Substitutions in a nanobody modelled against a betaproteobacterial transporter

Target, a transporter from Betaproteobacteria (possibly one domain): MSRLIQTSILFVLLTFSAHAEYAEHAKISVQNAWIRPTVPLQKVTGAFMTITSTTAARLVGMTSPVADHVEIHEMLVENDIMKMRAVPSLPLTADKSLELKPGGYHVMLFGLHQQVKAGDSVPLTLIIEDSNKKRTSVTVKAAAKSATAY

Starting nanobody: QVQLQESGGGLVQAGGSLTLSCAVSGLTSIPDGMGWFRQAPGKEREFVAAINGIDGRTYYTDSVKGRFTISRDNAKNTVFLQMNSLKPEDTAVYYCAAGYNLFDPMLPLKEAYSYWGQGTQVTVSS

The nanobody's CDR3 lies across a hydrophobic strand surface that includes target Val44, Phe48, Met75, Met84, Met108 and Phe110, and hydrogen-bonds to the target loop from Arg36 to Lys43. CDR2 and the adjoining framework meet the target segment from Val77 to Met82. Numbering is sequential along each chain. All structures and binding outcomes here are predicted, not measured. Each variant is built on and compared with the baseline, the best design so far.

(1) Tyr59Ile, Asn101Thr and Ala112Leu alter the starting nanobody. Tyr59 rests on target Val77 and Met82, Asn101 hydrogen-bonds to target Pro37 and Gln42, and Ala112 grazes target Gln42 and Val44. Predicted binding is greatly reduced. No reliable complex emerges, so contacts cannot identify the cause.

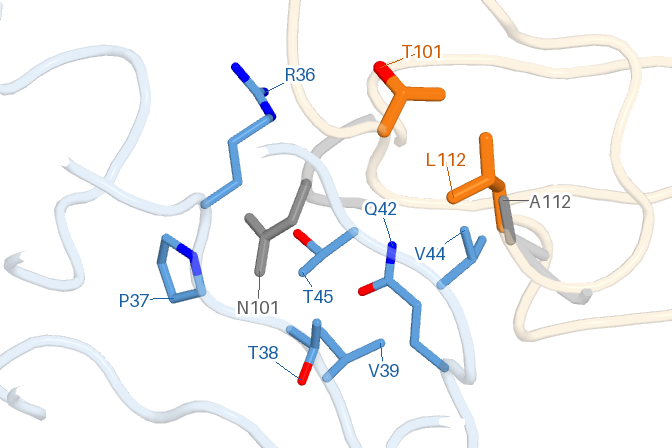
Asn101Thr and Ala112Leu overlaid on the earlier pose near target Pro37 and Gln42, with old side chains gray, new ones orange and target residues blue. Throughout, dashed lines are the polar contacts of just the one model drawn; some don't hold up in repeat predictions, and the text doesn't count them.

(2) Thr58Arg, Pro105Leu and Leu109His come together. Thr58 grazes target Asp80; Pro105 contacts target Met75, Met84 and His106; Leu109 contacts target Val44, Met84 and Phe110. Predicted binding is improved, and this variant becomes the baseline. Arg58 stays peripheral, Leu105 reaches target Phe48, Met75, Pro102 and Met108, and His109 meets target Met108 and Phe110. Binder Tyr60 and Asn101 gain hydrogen bonds to target Met82 and Gln42, respectively, which may help offset the bond lost between binder Leu102 and target Arg36.

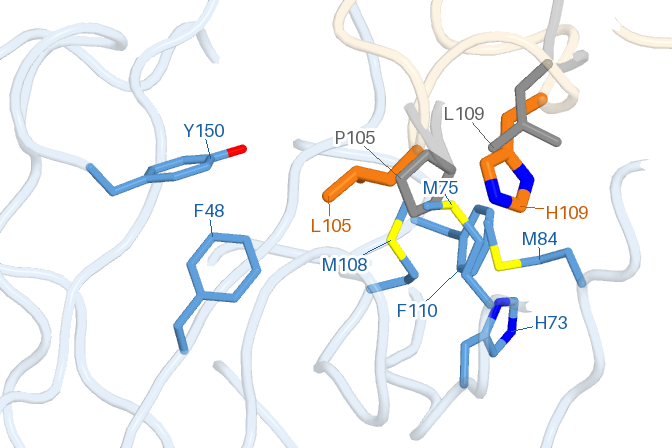
Pro105Leu and Leu109His with target Phe48, Met75, Met108 and Phe110.

(3) Glu111Trp replaces a residue lying against target Val44 and Phe110, and Ala112Asn one whose backbone bonds to target Gln42. The variant is far less likely to bind, by the model. Its placement is uncertain; the larger side chains may crowd this edge.

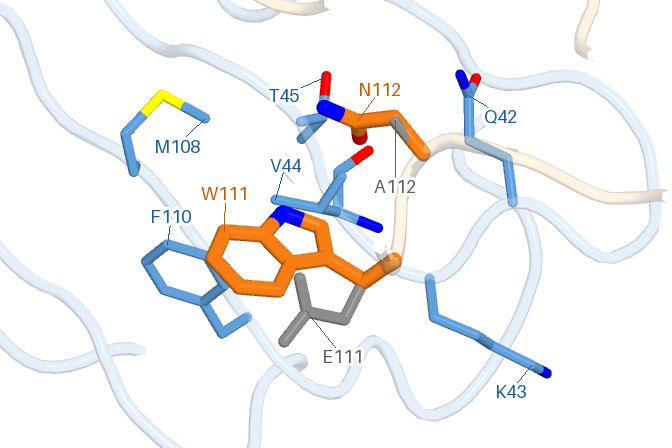
Glu111Trp and Ala112Asn overlaid on the earlier pose near target Gln42, Val44 and Phe110.

(4) Tyr59Arg changes the ring on target Val77 and Met82, while Asp104Asn changes a residue skimming target Met75 and Met82. Predicted binding falls steeply. Arg59 keeps both contacts and adds a salt bridge to target Asp80, but binder Asn101 and Ala112 lose their backbone bonds to target Gln42, and binder His109 leaves target Phe110. These CDR3 losses plausibly outweigh the new charge pair.

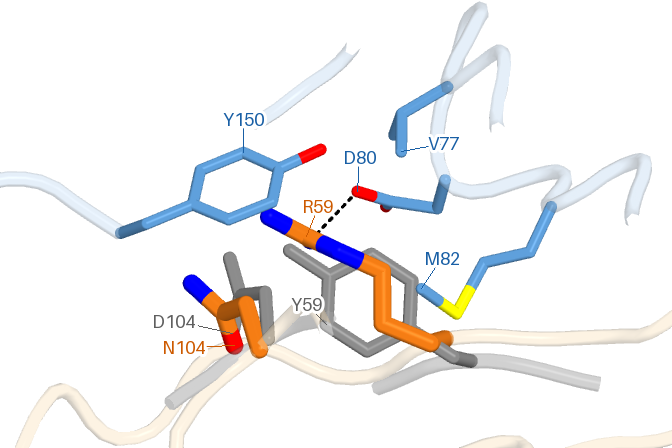
Tyr59Arg and Asp104Asn with target Val77, Asp80 and Met82.

(5) This variant carries Phe103Gln, Met106Gln and Pro108Trp. Phe103 contacts target Arg36, Met106 target Val44 and Thr45, and Pro108 target Met82 and Met84. The combination is expected to hurt badly. Both glutamines hydrogen-bond to target Arg36, and Trp108 additionally reaches target Lys83. The new bonds may not repay the cost of stripping water from polar amides beside a hydrophobic surface.

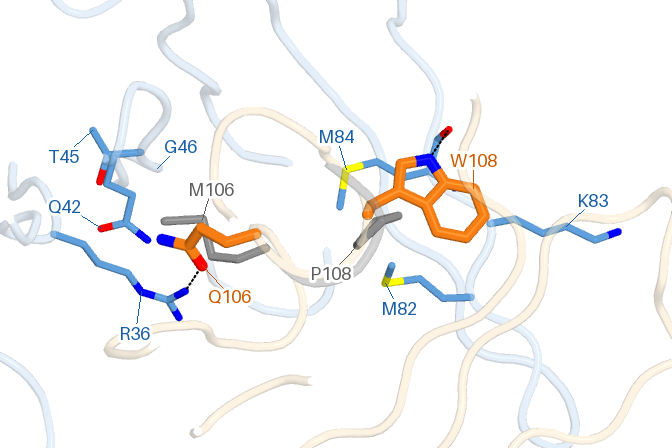
Met106Gln and Pro108Trp with target Arg36, Met82, Lys83 and Met84.

(6) Tyr59Phe, Met106Tyr and Glu111His affect contacts with target Val77 and Met82, Val44 and Thr45, and Val44 and Phe110, respectively. The variant is predicted to bind worse. Phe59 preserves its packing. Tyr106 meets target Arg36, Thr45 and Met108 and bonds to the target Gly46 backbone, while His111 pairs backbones with target Lys43. Neither retains packing against target Val44, a possible cost.

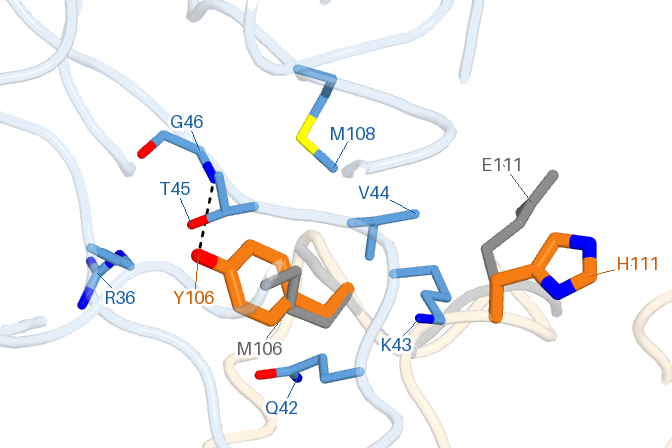
Met106Tyr and Glu111His with target Arg36, Lys43, Val44 and Gly46.

(7) Tyr59Val, Asp104Asn and Pro108Thr all surround target Met82, which Tyr59 and Pro108 press against and Asp104 only brushes. Predicted binding is sharply reduced. Asn104 now rests on that methionine, but Val59 misses target Val77, Thr108 scarcely reaches target Met82 and Met84, and binder Tyr60 loses its backbone bond to target Met82. Looser packing is a likely cause.

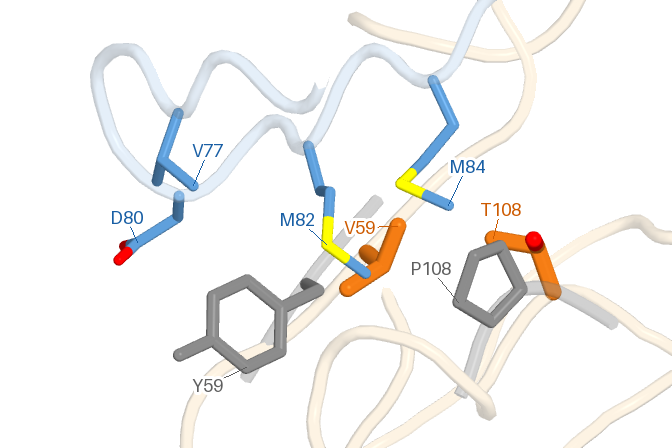
Tyr59Val and Pro108Thr with target Val77, Met82 and Met84.

(8) Asn101Val and His109Leu replace the amide bonded to target Pro37 and Gln42 and the ring against target Met108 and Phe110. By the model, binding is much less likely. No dependable pose results. Because the starting nanobody docks with Leu109, suspicion falls on Val101, whose side chain cannot hydrogen-bond.

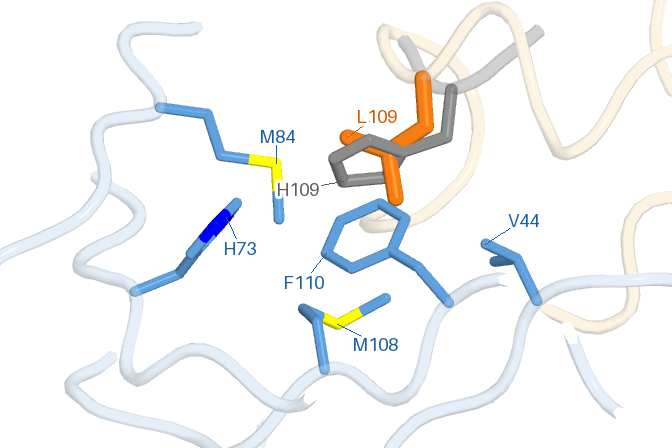
His109Leu with target Val44, Met84, Met108 and Phe110.

(9) Asn101Tyr replaces the same amide, and Asp104Met a residue lightly touching target Met75 and Met82. Predicted binding is reduced. Tyr101 spreads over target Pro37, Thr38, Val39 and Ala147 without the former hydrogen bonds, and Met104 meets target Met75. Added packing apparently does not replace those bonds.

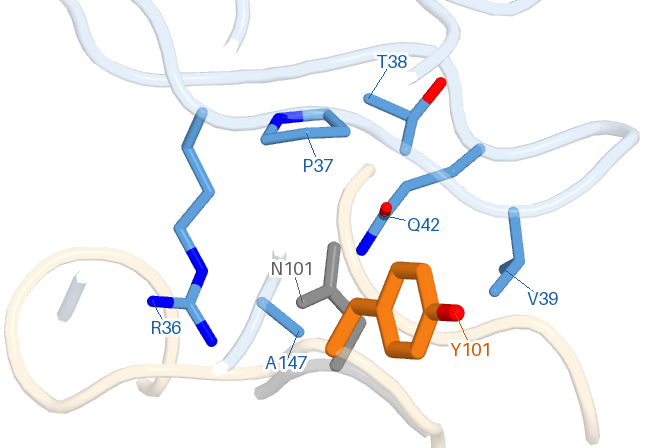
Asn101Tyr with target Pro37, Thr38, Val39 and Ala147.

(10) Arg57Lys, Leu105Ile and Ser114Lys are combined. Arg57 grazes target Val77, Leu105 covers target Phe48, Met75, Pro102 and Met108, and Ser114 has no stable partner. Predicted binding is essentially unchanged, and the baseline stays. Ile105 keeps leucine's contacts and adds target His106, while the lysines make little contact. Gains may balance losses at target Val44 and Gln42.

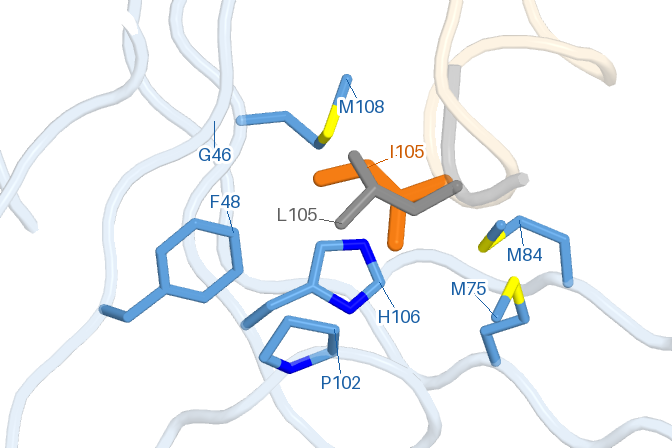
Leu105Ile with target Phe48, Met75, His106 and Met108.

(11) Tyr59Glu and Leu105Phe change the residues on target Val77 and Met82 and on the target Phe48 patch. The pair is expected to hurt. Phe105 shifts to target Met75, Met84 and Met108, Glu59 loses steady contact, and binder Tyr60 gives up its backbone bonds to the target. A carboxylate probably suits neither the hydrophobic partners nor nearby target Asp80.

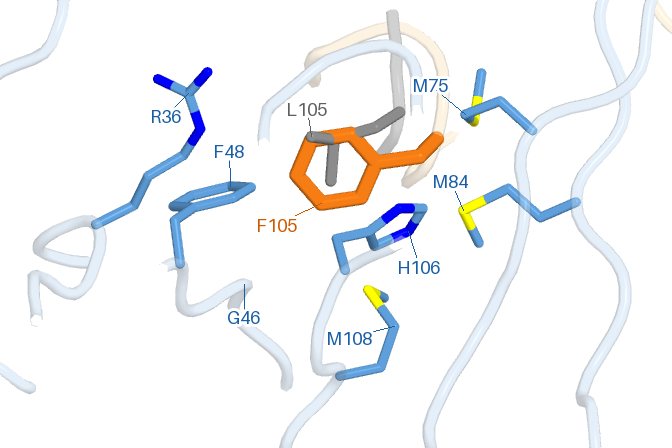
Leu105Phe with target Phe48, Met75, Met84 and Met108.

(12) Ala112Val alters the residue whose backbone bonds to target Gln42, and Ser114Tyr one without lasting contact. This variant is predicted to bind far worse. It has no convincing pose, though a branched side chain at 112 might disturb the approach to the target loop.

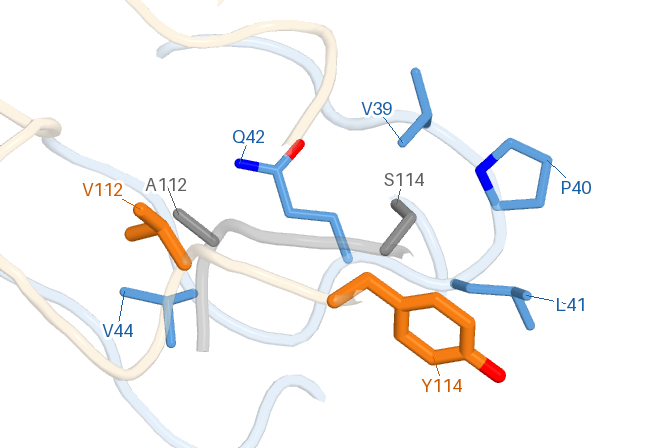
Ala112Val and Ser114Tyr with target Pro40, Leu41 and Gln42.

(13) Tyr59Thr removes the ring from target Val77 and Met82, and Ser114Asp puts a charge at an unengaged position. A large drop in predicted binding follows. The complex is too uncertain to interpret, although losing the ring also accompanies earlier declines.

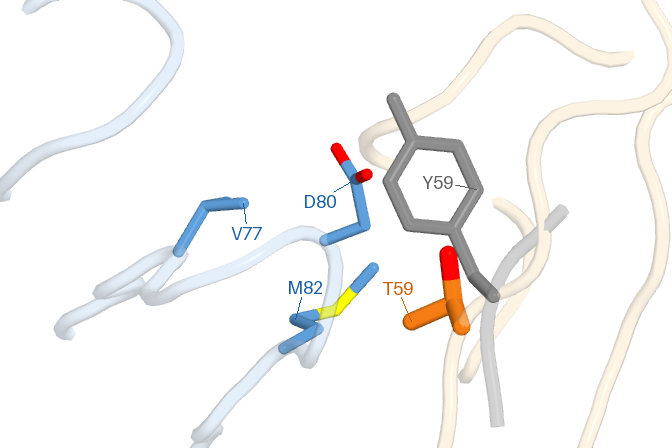
Tyr59Thr with target Val77, Asp80 and Met82.

(14) Tyr100Trp enlarges a residue skimming target Val39 and Gln42, and Glu111Tyr one against target Val44 and Phe110. The model makes binding less likely. Trp100 remains marginal. Tyr111 contacts target Lys43 and Val44 and gains a backbone bond, but leaves target Phe110, while binder Met106 leaves target Val44. That lost packing may be responsible.

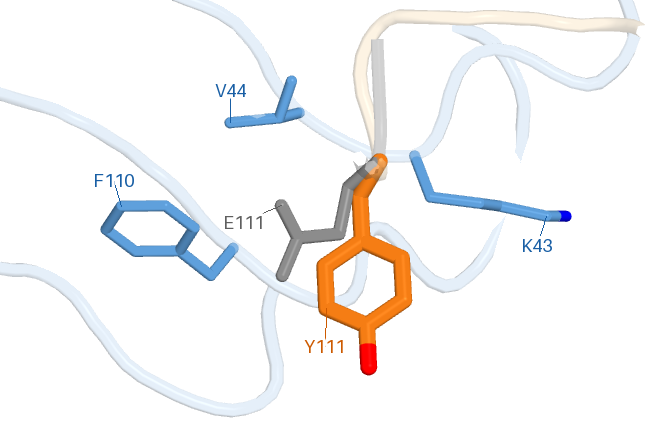
Glu111Tyr with target Lys43, Val44 and Phe110.

(15) Asn101Gln and Ala112Ser change residues bonded to target Gln42, with Asn101 also bonded to target Pro37. Predicted binding is reduced. Both keep their backbone bonds, but the side-chain bonds at 101 disappear, suggesting that one extra methylene misplaces the amide.

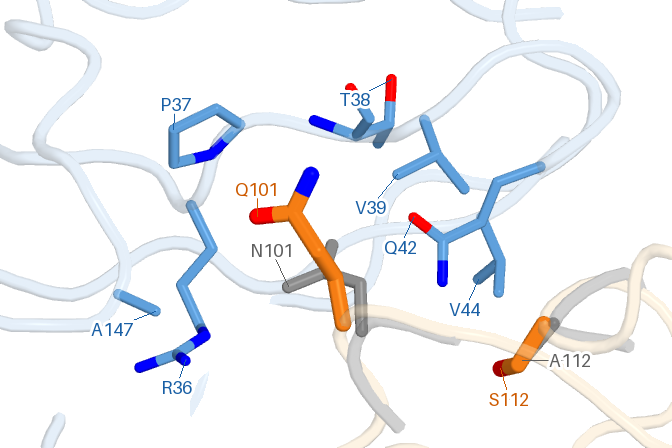
Asn101Gln and Ala112Ser with target Pro37, Val39 and Gln42.

(16) Asn101His and Ala112Asn alter the same partners of target Gln42, and Met106Phe the residue on target Val44 and Thr45. Together they are expected to hurt greatly. No trustworthy pose remains, so crowding along the target loop is only a conjecture.

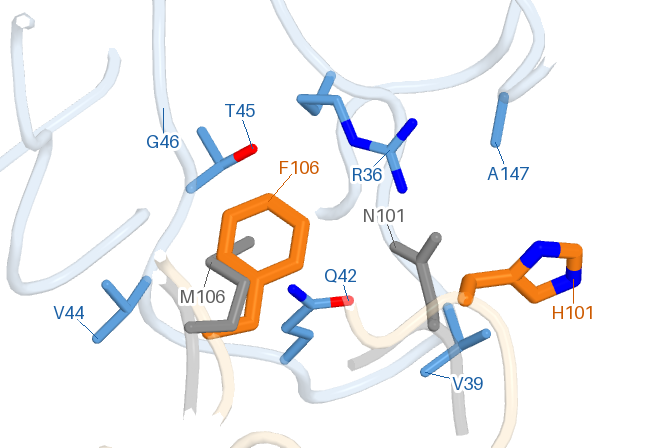
Asn101His and Met106Phe with target Val39, Gln42, Val44 and Thr45.

(17) Asp55Gly removes a side chain with no stable contact, and Leu105Gly the one covering target Phe48, Met75, Pro102 and Met108. Predicted binding is greatly improved, making this the baseline. Gly55 stays unengaged and Gly105 makes only glancing contact, but the pose shifts. Binder Arg57 settles on target Val77 and Met82, binder Tyr59 leaves target Val77, and binder Arg58 takes over backbone pairing from Tyr60. Glycine's small size or flexibility may permit this reseating, though neither substitution is tested alone.

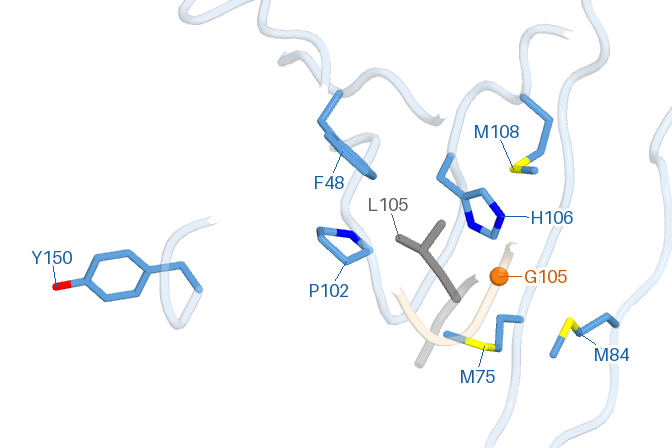
Leu105Gly with target Phe48, Met75, His106 and Met108.

Variant 17 is the best design overall, with a confidently modelled interface and far better predicted binding than the start. It carries Asp55Gly, Thr58Arg, Pro105Gly and Leu109His.

Final nanobody: QVQLQESGGGLVQAGGSLTLSCAVSGLTSIPDGMGWFRQAPGKEREFVAAINGIGGRRYYTDSVKGRFTISRDNAKNTVFLQMNSLKPEDTAVYYCAAGYNLFDGMLPHKEAYSYWGQGTQVTVSS

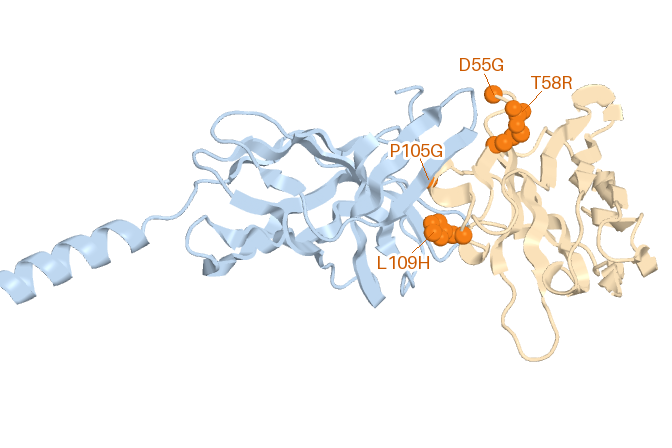
The final complex, with the target pale blue, the binder pale orange and side chains that differ from the start as orange spheres.

The predictions favor precise hydrogen bonding at the target loop: a short amide at binder 101 for target Pro37 and Gln42, and a small alanine at binder 112, whose backbone also bonds to target Gln42. Across the strands they favor nonpolar or ring-shaped side chains, with binder Phe103 against target Arg36, Phe48 and their neighbours, Met106 on target Val44 and Thr45, Pro108 on target Met84, and His109 on target Phe110. Around target Met82, they favor packing by binder Arg57 and aromatic Tyr59, plus backbone pairing through binder 58. Binder 105 needs no side chain in the best pose.

The predictions disfavor variants that replace binder Asn101 or Glu111, enlarge Ala112, remove the ring at 59, or put polar side chains at 103, 106 or 108, although each trend rests on combined substitutions. An added salt bridge or hydrogen bond is not expected to help by itself when established contacts are lost in exchange.